# Edits to a minibinder against a Planctomycetaceae acyl-CoA thioesterase

The target is an acyl-CoA thioesterase from a Planctomycetaceae bacterium.

Target sequence: MQSFQAKRRVEFADTDMAGIVHFSSFFRYMEETEYAFLRSLGLSVVIQDEMGTMGMPRREAKCQYHRPARFEEVLTIDLQVAHNDGLRMKHKFRITHQELLIAEGELMVVCCRFPKDRAPYAIPFPDQIIEHIPLNITRAEEDDTASS

Starting binder sequence: SLEEIFERFGLSNTTRQILLSIAKKMGDDEEVERKLEELGAKYSPGTDEFNEYLVEIQEELLDRVKAN

Predicted structure:
């Protein structure tokens, strides 16, 4: 399973009046980590061509909070590519400080074309993405043989 | 064959990998071939309509192989 790790210092702008990371800041941390992951593979996140803009919007974003994180703490953010079927890619995150679990998250990423004269539509991830993040299609029940 | 259809329709490498993985997990190239030929009979390959329905076919088949 492909993975990536980033470090992120909690900045003052990330926190509320108590100096605790605002719940919404964790989504920015996860997004930053996704971009760092792509950069580590030599991939660009912005693609333009004569047909218009291709983007990788998040279709789903989730975060579960376990412990507060505070101003100046350096968080460790672990990203795993949990699923990639070529149309939907799921990244799972564990966010820790000094090995204590702070938060867990998931982002589900798709690839879309945004034409000028109609609604956006889904496309497969570009070949250059799949060359570096290979397909990983696992049946839900292969890891749980008792449930079939 | 799936490879002949892939070439005839000019499918991207990602699309070919998705369809090959589906066929392998189903154990049945013929169902994937049939769905592709039916699509090609209705829509010209490379058009937005063809590509959109192709994604729908792939999503349906992926859901099926993940459930099994």
């Amino acid at each position: 399973m492909q993975s990536f790790q980033a470090k992120r210092r909690v900045e003052f702008a990330d926190t509320d009046m108590a100096g605790i990371v605002h719940f919404s800041s964790f989504f920015r941390y996860m997004e930053e980590t996704e971009y760092a992951f792509l950069r580590s593979l030599g991939l660009s996140v912005v693609i333009q061509d004569e047909m218009g803009t291709m983007g990788m919007p998040r279709r789903e974003a989730k975060c579960q909070y376990h412990r507060p994180a505070r101003f100046e703490e350096v968080l460790t953010i672990d990203l795993q590519v949990a699923h990639n079927d070529g149309l939907r890619m799921k990244h799972k995150f564990r966010i820790t400080h000094q090995e204590l679990l702070i938060a867990e998250g998931e982002l589900m990423v798709v690839c879309c074309r945004f034409p000028k004269d109609r609604a956006p539509y889904a496309i497969p991830f570009p070949d250059q993405i799949i060359e570096h993040i290979p397909l990983n299609i696992t049946r839900a029940e292969e890891d749980d043989t008792a449930s079939s | 064959s799936l490879e002949e259809i892939f070439e005839r329709f000019g499918l991207s490498n990602t699309t070919r990998q998705i369809l090959l993985s589906i066929a392998k997990k189903m154990g049945d190239d013929e169902e994937v071939e049939r769905k592709l030929e039916e699509l090609g009979a209705k829509y010209s390959p490379g058009t937005d309509e063809f590509n959109e329905y192709l994604v729908e076919i792939q999503e349906e088949l992926l859901d099926r192989v993940k459930a099994n």

All structures and binding outcomes described here are computed predictions, not measurements.

## Binder helices 2 and 4

Trial 1 applies Leu62Arg + Lys66His to the starting design, the initial template. On helix 4, Leu62 packs on target Asp85 and Leu87, while Lys66 hydrogen-bonds to target His83 and pairs with Asp85. Should these edits be made, recognition of the target is predicted to deteriorate. Arg62 forms a salt bridge with Asp85 but leaves Leu87, and His66 only grazes target Asp143. The new charge pair apparently cannot replace the lost contacts, and the template is kept.

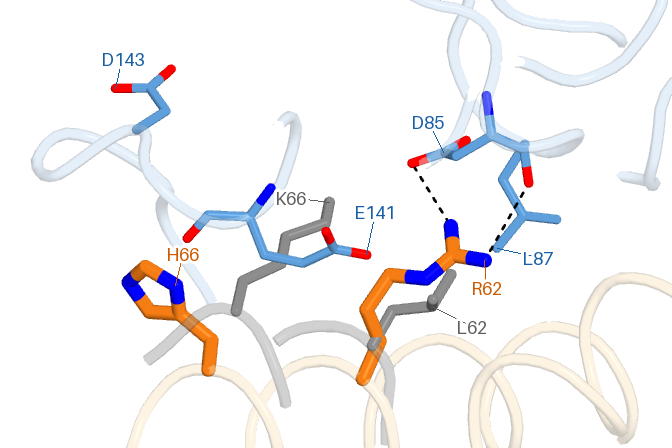
Leu62Arg + Lys66His near target Asp85, Leu87 and Asp143, with the old binder laid onto the new pose, old side chains gray, new ones orange and target residues blue. Dashes in these pictures mark polar contacts in a single prediction; some don't hold up in repeat predictions, and the text doesn't count them.

Trial 2 is Gln17Met + Glu52Pro. Gln17, on helix 2, brushes target Ile130 and Leu135; Glu52, on helix 4, pairs with target Arg118 and packs on Tyr121. The predicted effect on binding is a severe impairment. Met17 settles against both hydrophobic residues, but Pro52 loses the salt bridge. Proline also lacks the backbone NH that a helix uses for hydrogen bonding, so it is the likelier cause.

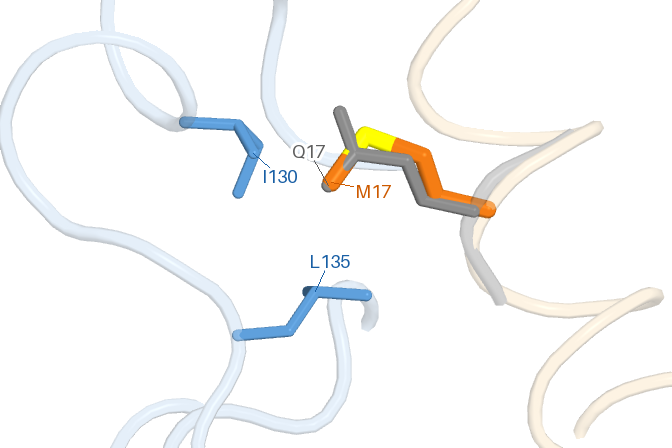
Gln17Met beside target Ile130 and Leu135.

Trial 3 is Asp48His + Val55Ala, both on helix 4. Asp48 hydrogen-bonds to target Tyr121, and Val55 packs on target Leu87 and Ala122. The predicted outcome is a gain in binding, and the variant becomes the template. His48 keeps the hydrogen bond and packs on target Met51, Pro115, Arg118 and Tyr121, while Ala55 makes only glancing contact. Binder Glu49 also gains a salt bridge to Arg118. The ring's broader packing is a plausible cause, although the smaller Ala55 may help the helix settle.

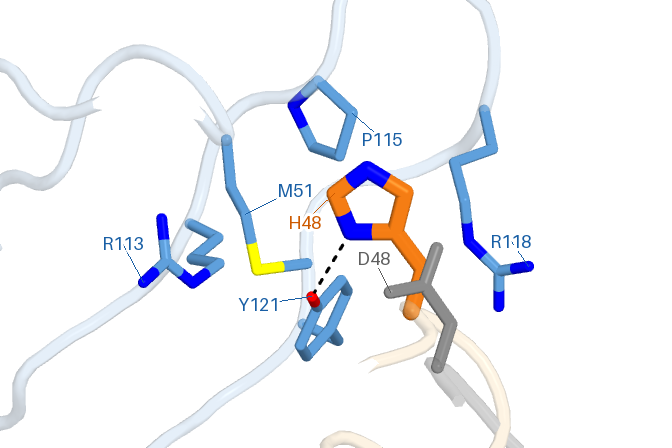
Asp48His among target Met51, Pro115, Arg118 and Tyr121.

## Charged side chains along the interface

Trial 4, Glu49Leu + Asp63Asn, changes two acids on helix 4 that pair with target Arg118 and Arg88, respectively. The variant is predicted to be a far worse binder than the template. Leu49 still packs on Arg118, and Asn63 hardly reaches Arg88. Neither can complement an arginine's positive charge, which probably explains the loss, though the share of each is unknown.

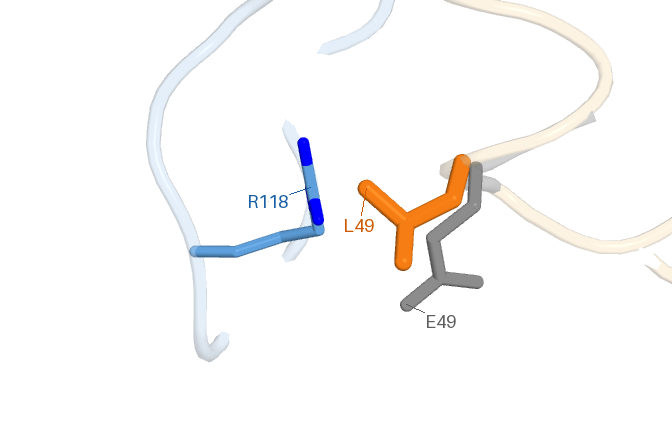
Glu49Leu beside target Arg118.

Trial 5 is Glu52Pro + Lys66Arg. Glu52 pairs with target Arg118; Lys66 binds target His83 and Asp85 and lies near the like charge of Arg88. The edits likely make the binder much looser, according to the prediction. Arg66 trades Asp85 for a salt bridge to target Asp143 and hydrogen bonds to Thr138, while Pro52 retains only packing on Tyr121. The large loss shared with trial 2 points to the proline.

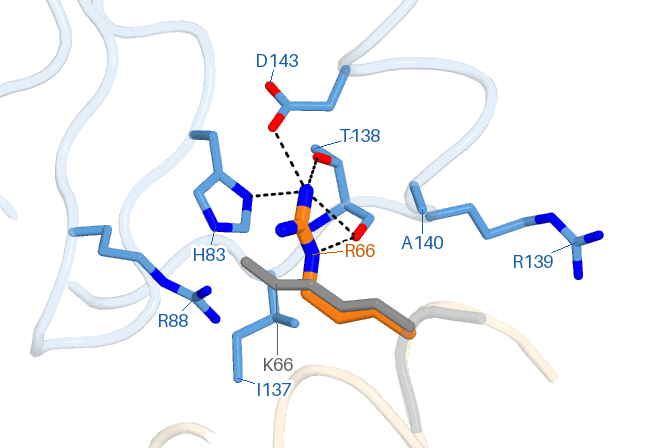
Lys66Arg among target His83, Arg88, Thr138 and Asp143.

Trial 6 is Lys25Gln + Gln58Asp. Lys25, on helix 2, packs on target Ile137, and Gln58, on helix 4, lightly contacts target Leu87 and Pro124. If these edits go ahead, the template is expected to remain the better binder. Gln25 shifts to target Arg139, and Asp58 packs on Leu87. Losing the Ile137 contact or placing a carboxylate against a leucine could each be costly.

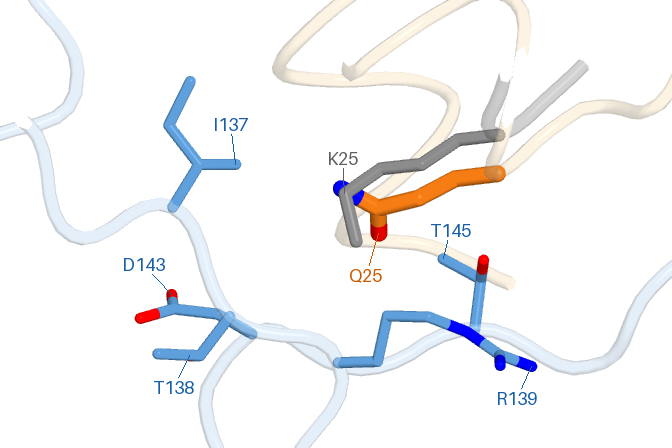
Lys25Gln near target Ile137 and Arg139.

## Contacts around target Gly86 and Leu87

Trial 7 is Ile18Val + Asp63Pro. Ile18, on helix 2, packs on target Gly86 and Pro124, and Asp63 pairs with target Arg88. Should the pair be introduced, predicted recognition will deteriorate sharply. The shorter Val18 keeps only Gly86, and Pro63 has no lasting target contact. Binder Lys66 also loses its hydrogen bond to target His83, suggesting that proline disturbs the end of helix 4.

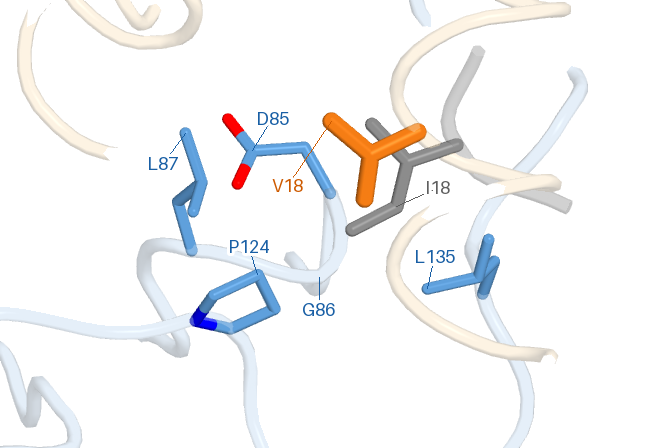
Ile18Val near target Gly86, Leu87 and Pro124.

Trial 8 is His48Asp + Leu62His. His48 lies among target Met51, Pro115, Arg118 and Tyr121, and Leu62 packs on target Asp85, Leu87 and Ile137. The computed verdict is a probable major impairment. Asp48 keeps the Tyr121 hydrogen bond but leaves Met51 and Pro115. His62 hydrogen-bonds to target Asp85 and Arg88 but leaves Ile137. Lost packing seems to outweigh the added polar contacts, although the second edit prevents a clean test of histidine at 48.

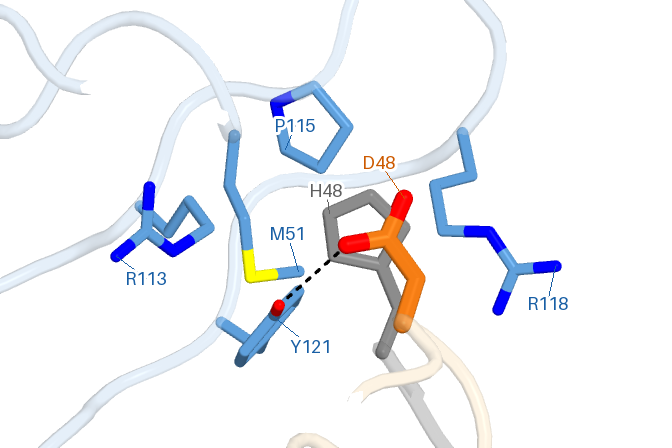
His48Asp among target Met51, Pro115, Arg118 and Tyr121.

Trial 9 is Thr14Tyr + Ile18Asn, both on helix 2. Thr14 hydrogen-bonds to target Asp127 and packs on Ile130, while Ile18 rests on target Gly86 and Pro124. The predicted outcome is a large loss of binding. The variant cannot be placed reliably on the target, so its contacts are unknown. Tyrosine may be too bulky for the threonine's site, and asparagine too polar for the isoleucine's.

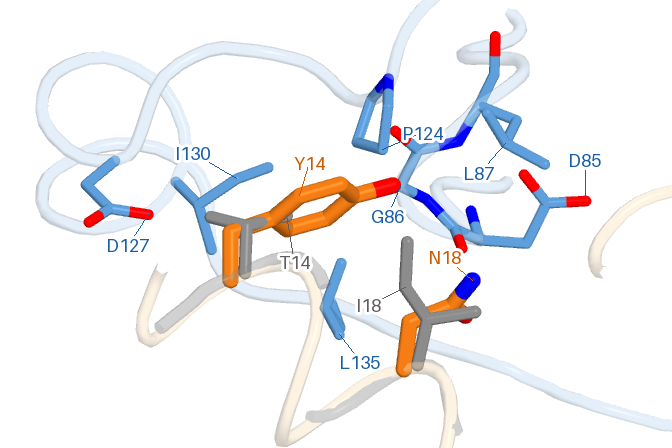
Thr14Tyr + Ile18Asn laid onto the earlier design's pose, near target Gly86, Pro124, Asp127 and Ile130.

Trial 10 is Ile18Leu + Glu59Ile. Ile18 contacts target Gly86 and Pro124, and Glu59, on helix 4, pairs with target Arg59 and Arg88. The variant is modelled as a much worse binder than the template. Both new side chains pack on target Leu87, binder Leu62 loses its own contact there, and the salt bridges from 59 vanish. Beyond the lost charge, shape may matter: valine and leucine at 18 both miss Pro124.

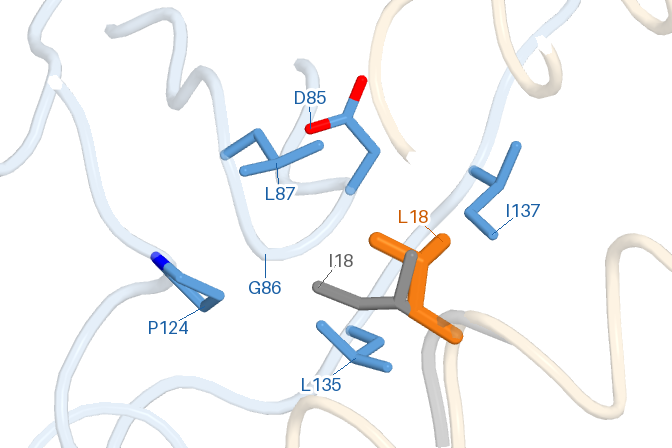
Ile18Leu near target Gly86, Leu87 and Pro124.

## The patch around target Arg118 and Tyr121

Trial 11 is Thr15Ile + Glu49Gln. Thr15, on helix 2, skims target Pro124, and Glu49 pairs with target Arg118. These edits are predicted to make the binder far looser than the template. Ile15 packs on Pro124, but Gln49 has little contact with Arg118. Glutamine is close to glutamate in size, so this result and trial 4 together suggest that the charge at 49 matters.

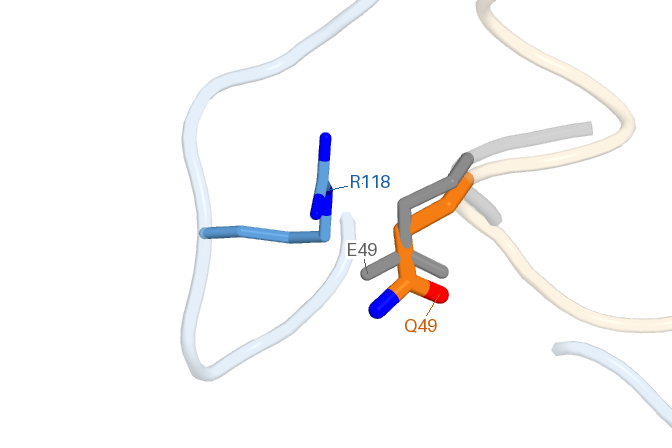
Glu49Gln beside target Arg118.

Trial 12 is His48Phe + Gln58Phe. His48 both packs on and hydrogen-bonds to target Tyr121, while Gln58 sits at the edge of target Leu87 and Pro124. If the edits go ahead, the template is expected to be the better binder by far. No dependable pose emerges for the variant. Phenylalanine cannot supply the histidine's hydrogen bond, and a bulky ring at 58 may crowd the interface, but neither idea can be checked against contacts.

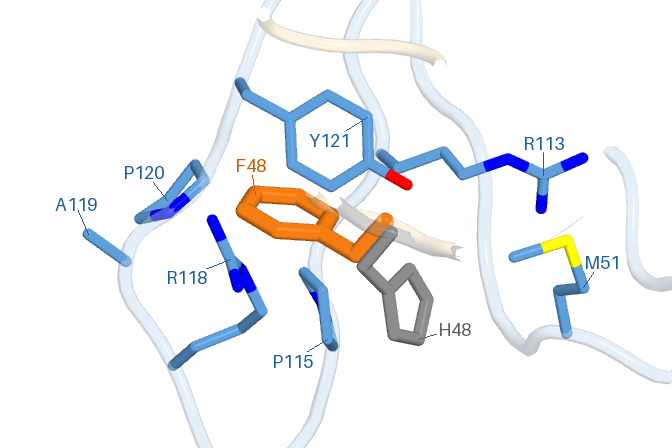
His48Phe laid onto the earlier design's pose, near target Met51, Pro115, Arg118 and Tyr121.

Trial 13 is Ser12Met + Glu52Arg. Ser12, in the loop before helix 2, grazes target Asp127, and Glu52 contacts target Arg118 and Tyr121. Should both edits be made, recognition is predicted to deteriorate greatly. Met12 remains peripheral, and Arg52 keeps the Tyr121 packing but cannot pair with Arg118. Arginine suits a helix, so the lost salt bridge, common to every variant at 52, probably matters apart from any distortion by proline.

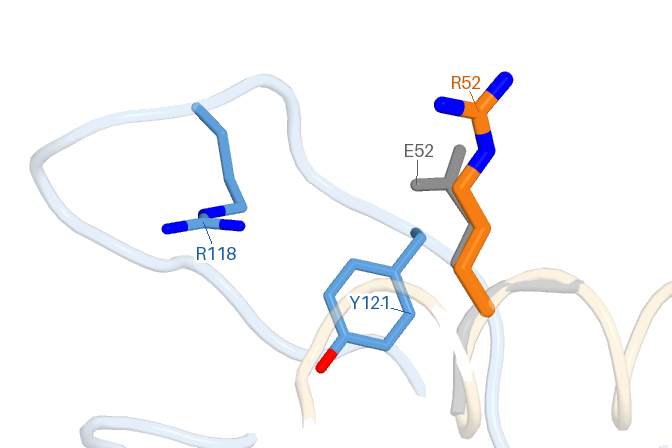
Glu52Arg beside target Arg118 and Tyr121.

## The two ends of helix 4

Trial 14 is Lys66Arg + Asn68Gln. Lys66 binds target His83 and Asp85, and the terminal Asn68 has no persistent target contact. The computed effect on binding is a probable improvement, and both edits enter the template. Arg66 packs on target His83 and Ile137, hydrogen-bonds to Thr138 and Ala140, and pairs with Asp143. The backbone of Gln68 hydrogen-bonds to target Arg139. Arginine's long, donor-rich side chain plausibly suits this stretch, and any benefit in trial 5 may have been masked by Pro52. A contribution from Gln68 cannot be excluded.

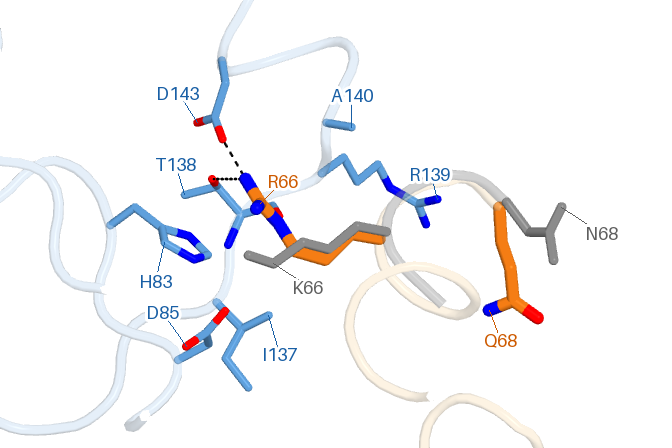
Lys66Arg + Asn68Gln near target His83, Thr138, Arg139, Ala140 and Asp143.

Trial 15 is Lys25Met + His48Trp. Lys25 packs on target Ile137, and His48 lies among target Met51, Pro115, Arg118 and Tyr121. The predicted outcome is a steep loss of binding. Met25 moves to target Arg139, as Gln25 did, and binder Gln68 loses its hydrogen bond there. Trp48 packs only on Arg118 and Tyr121, without the hydrogen bond. The larger ring may fit poorly, though both edits give up contacts.

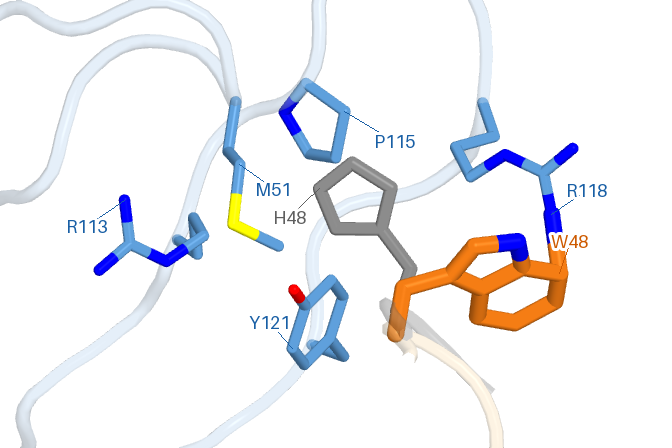
His48Trp among target Met51, Pro115, Arg118 and Tyr121.

Trial 16 is Met26Leu + Asn51Glu. Met26, on helix 2, has no regular target contact, and Asn51, on helix 4, packs on target Tyr121. The variant is predicted to be a better binder and replaces the template. Glu51 pairs with target Arg113, hydrogen-bonds to Tyr121 and packs on target Met51, Tyr121 and Ile123. Elsewhere, binder Glu59 loses its salt bridge to target Arg88. Glutamate's added reach and charge probably drive the gain, though Leu26, still out of contact, could act through the binder's fold.

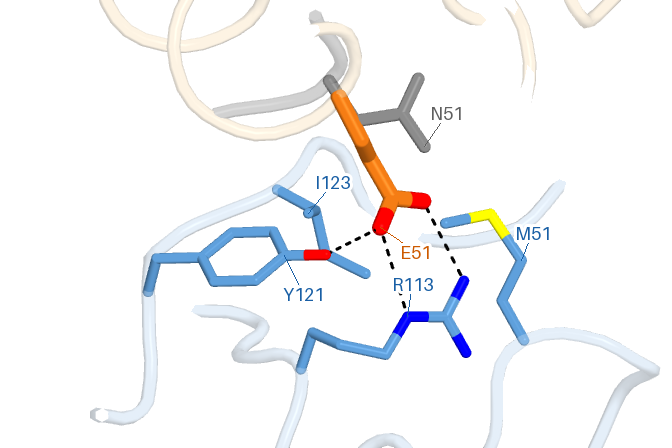
Asn51Glu among target Met51, Arg113, Tyr121 and Ile123.

Trial 17 is Asn13Leu + Leu62Phe. The backbone of Asn13, on helix 2, hydrogen-bonds to target Asp127, and Leu62 packs on target Asp85, Leu87 and Ile137. The prediction is that these edits likely loosen binding, so the template stays. Leu13 keeps the backbone bond, but Phe62 leaves Leu87, and binder Glu59 and Asp63 lose their salt bridges. The larger ring may displace this part of helix 4.

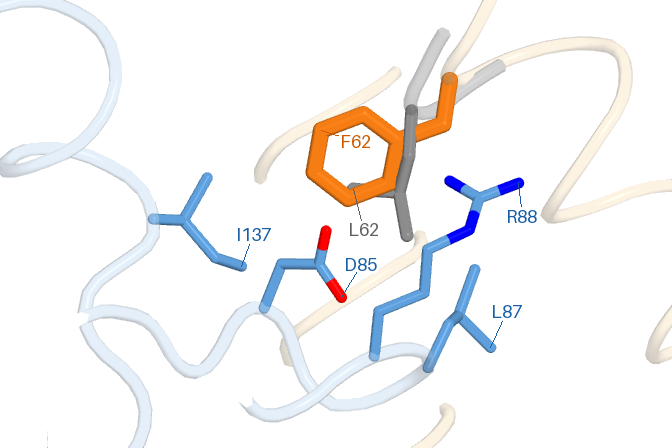
Leu62Phe near target Asp85, Leu87, Arg88 and Ile137.

## The resulting interface

The best design is the trial 16 variant, carrying Met26Leu + Asp48His + Asn51Glu + Val55Ala + Lys66Arg + Asn68Gln. It is predicted to bind far better than the starting design, with a confidently modelled interface.

Final binder sequence: SLEEIFERFGLSNTTRQILLSIAKKLGDDEEVERKLEELGAKYSPGTHEFEEYLAEIQEELLDRVRAQ

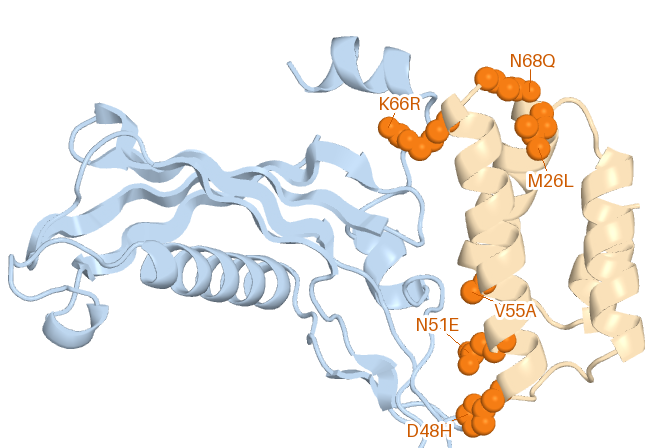
The final complex, with the target pale blue, the binder pale orange and side chains that differ from the start as orange spheres.

Because every trial pairs two edits, preferences at single positions remain inferences. Along helix 4, the predictions favor acids facing the target's arginines: binder Glu49 and Glu52 at Arg118, Glu51 at Arg113, Glu59 at Arg59, and Asp63 at Arg88. At binder position 48 they favor histidine, a compact ring that both packs and hydrogen-bonds at target Tyr121. At 66 they favor arginine, which reaches target His83 and Asp143. A small alanine is accommodated at 55.

The favored packing comes from moderately sized aliphatic side chains, with binder Ile18 on target Gly86 and Pro124, and binder Leu62 on target Asp85, Leu87 and Ile137. Helix 2 also keeps Thr14 hydrogen-bonded to target Asp127 and Lys25 resting on target Ile137.

The predictions disfavor proline in helix 4, neutralizing or reversing its arginine-facing acids, replacing Ile18 or Leu62, and large aromatics at 14, 48 or 58. Extra hydrophobic contact from helix 2, as with Ile15 or Met17, does not rescue a design that also gives up a salt bridge to target Arg118.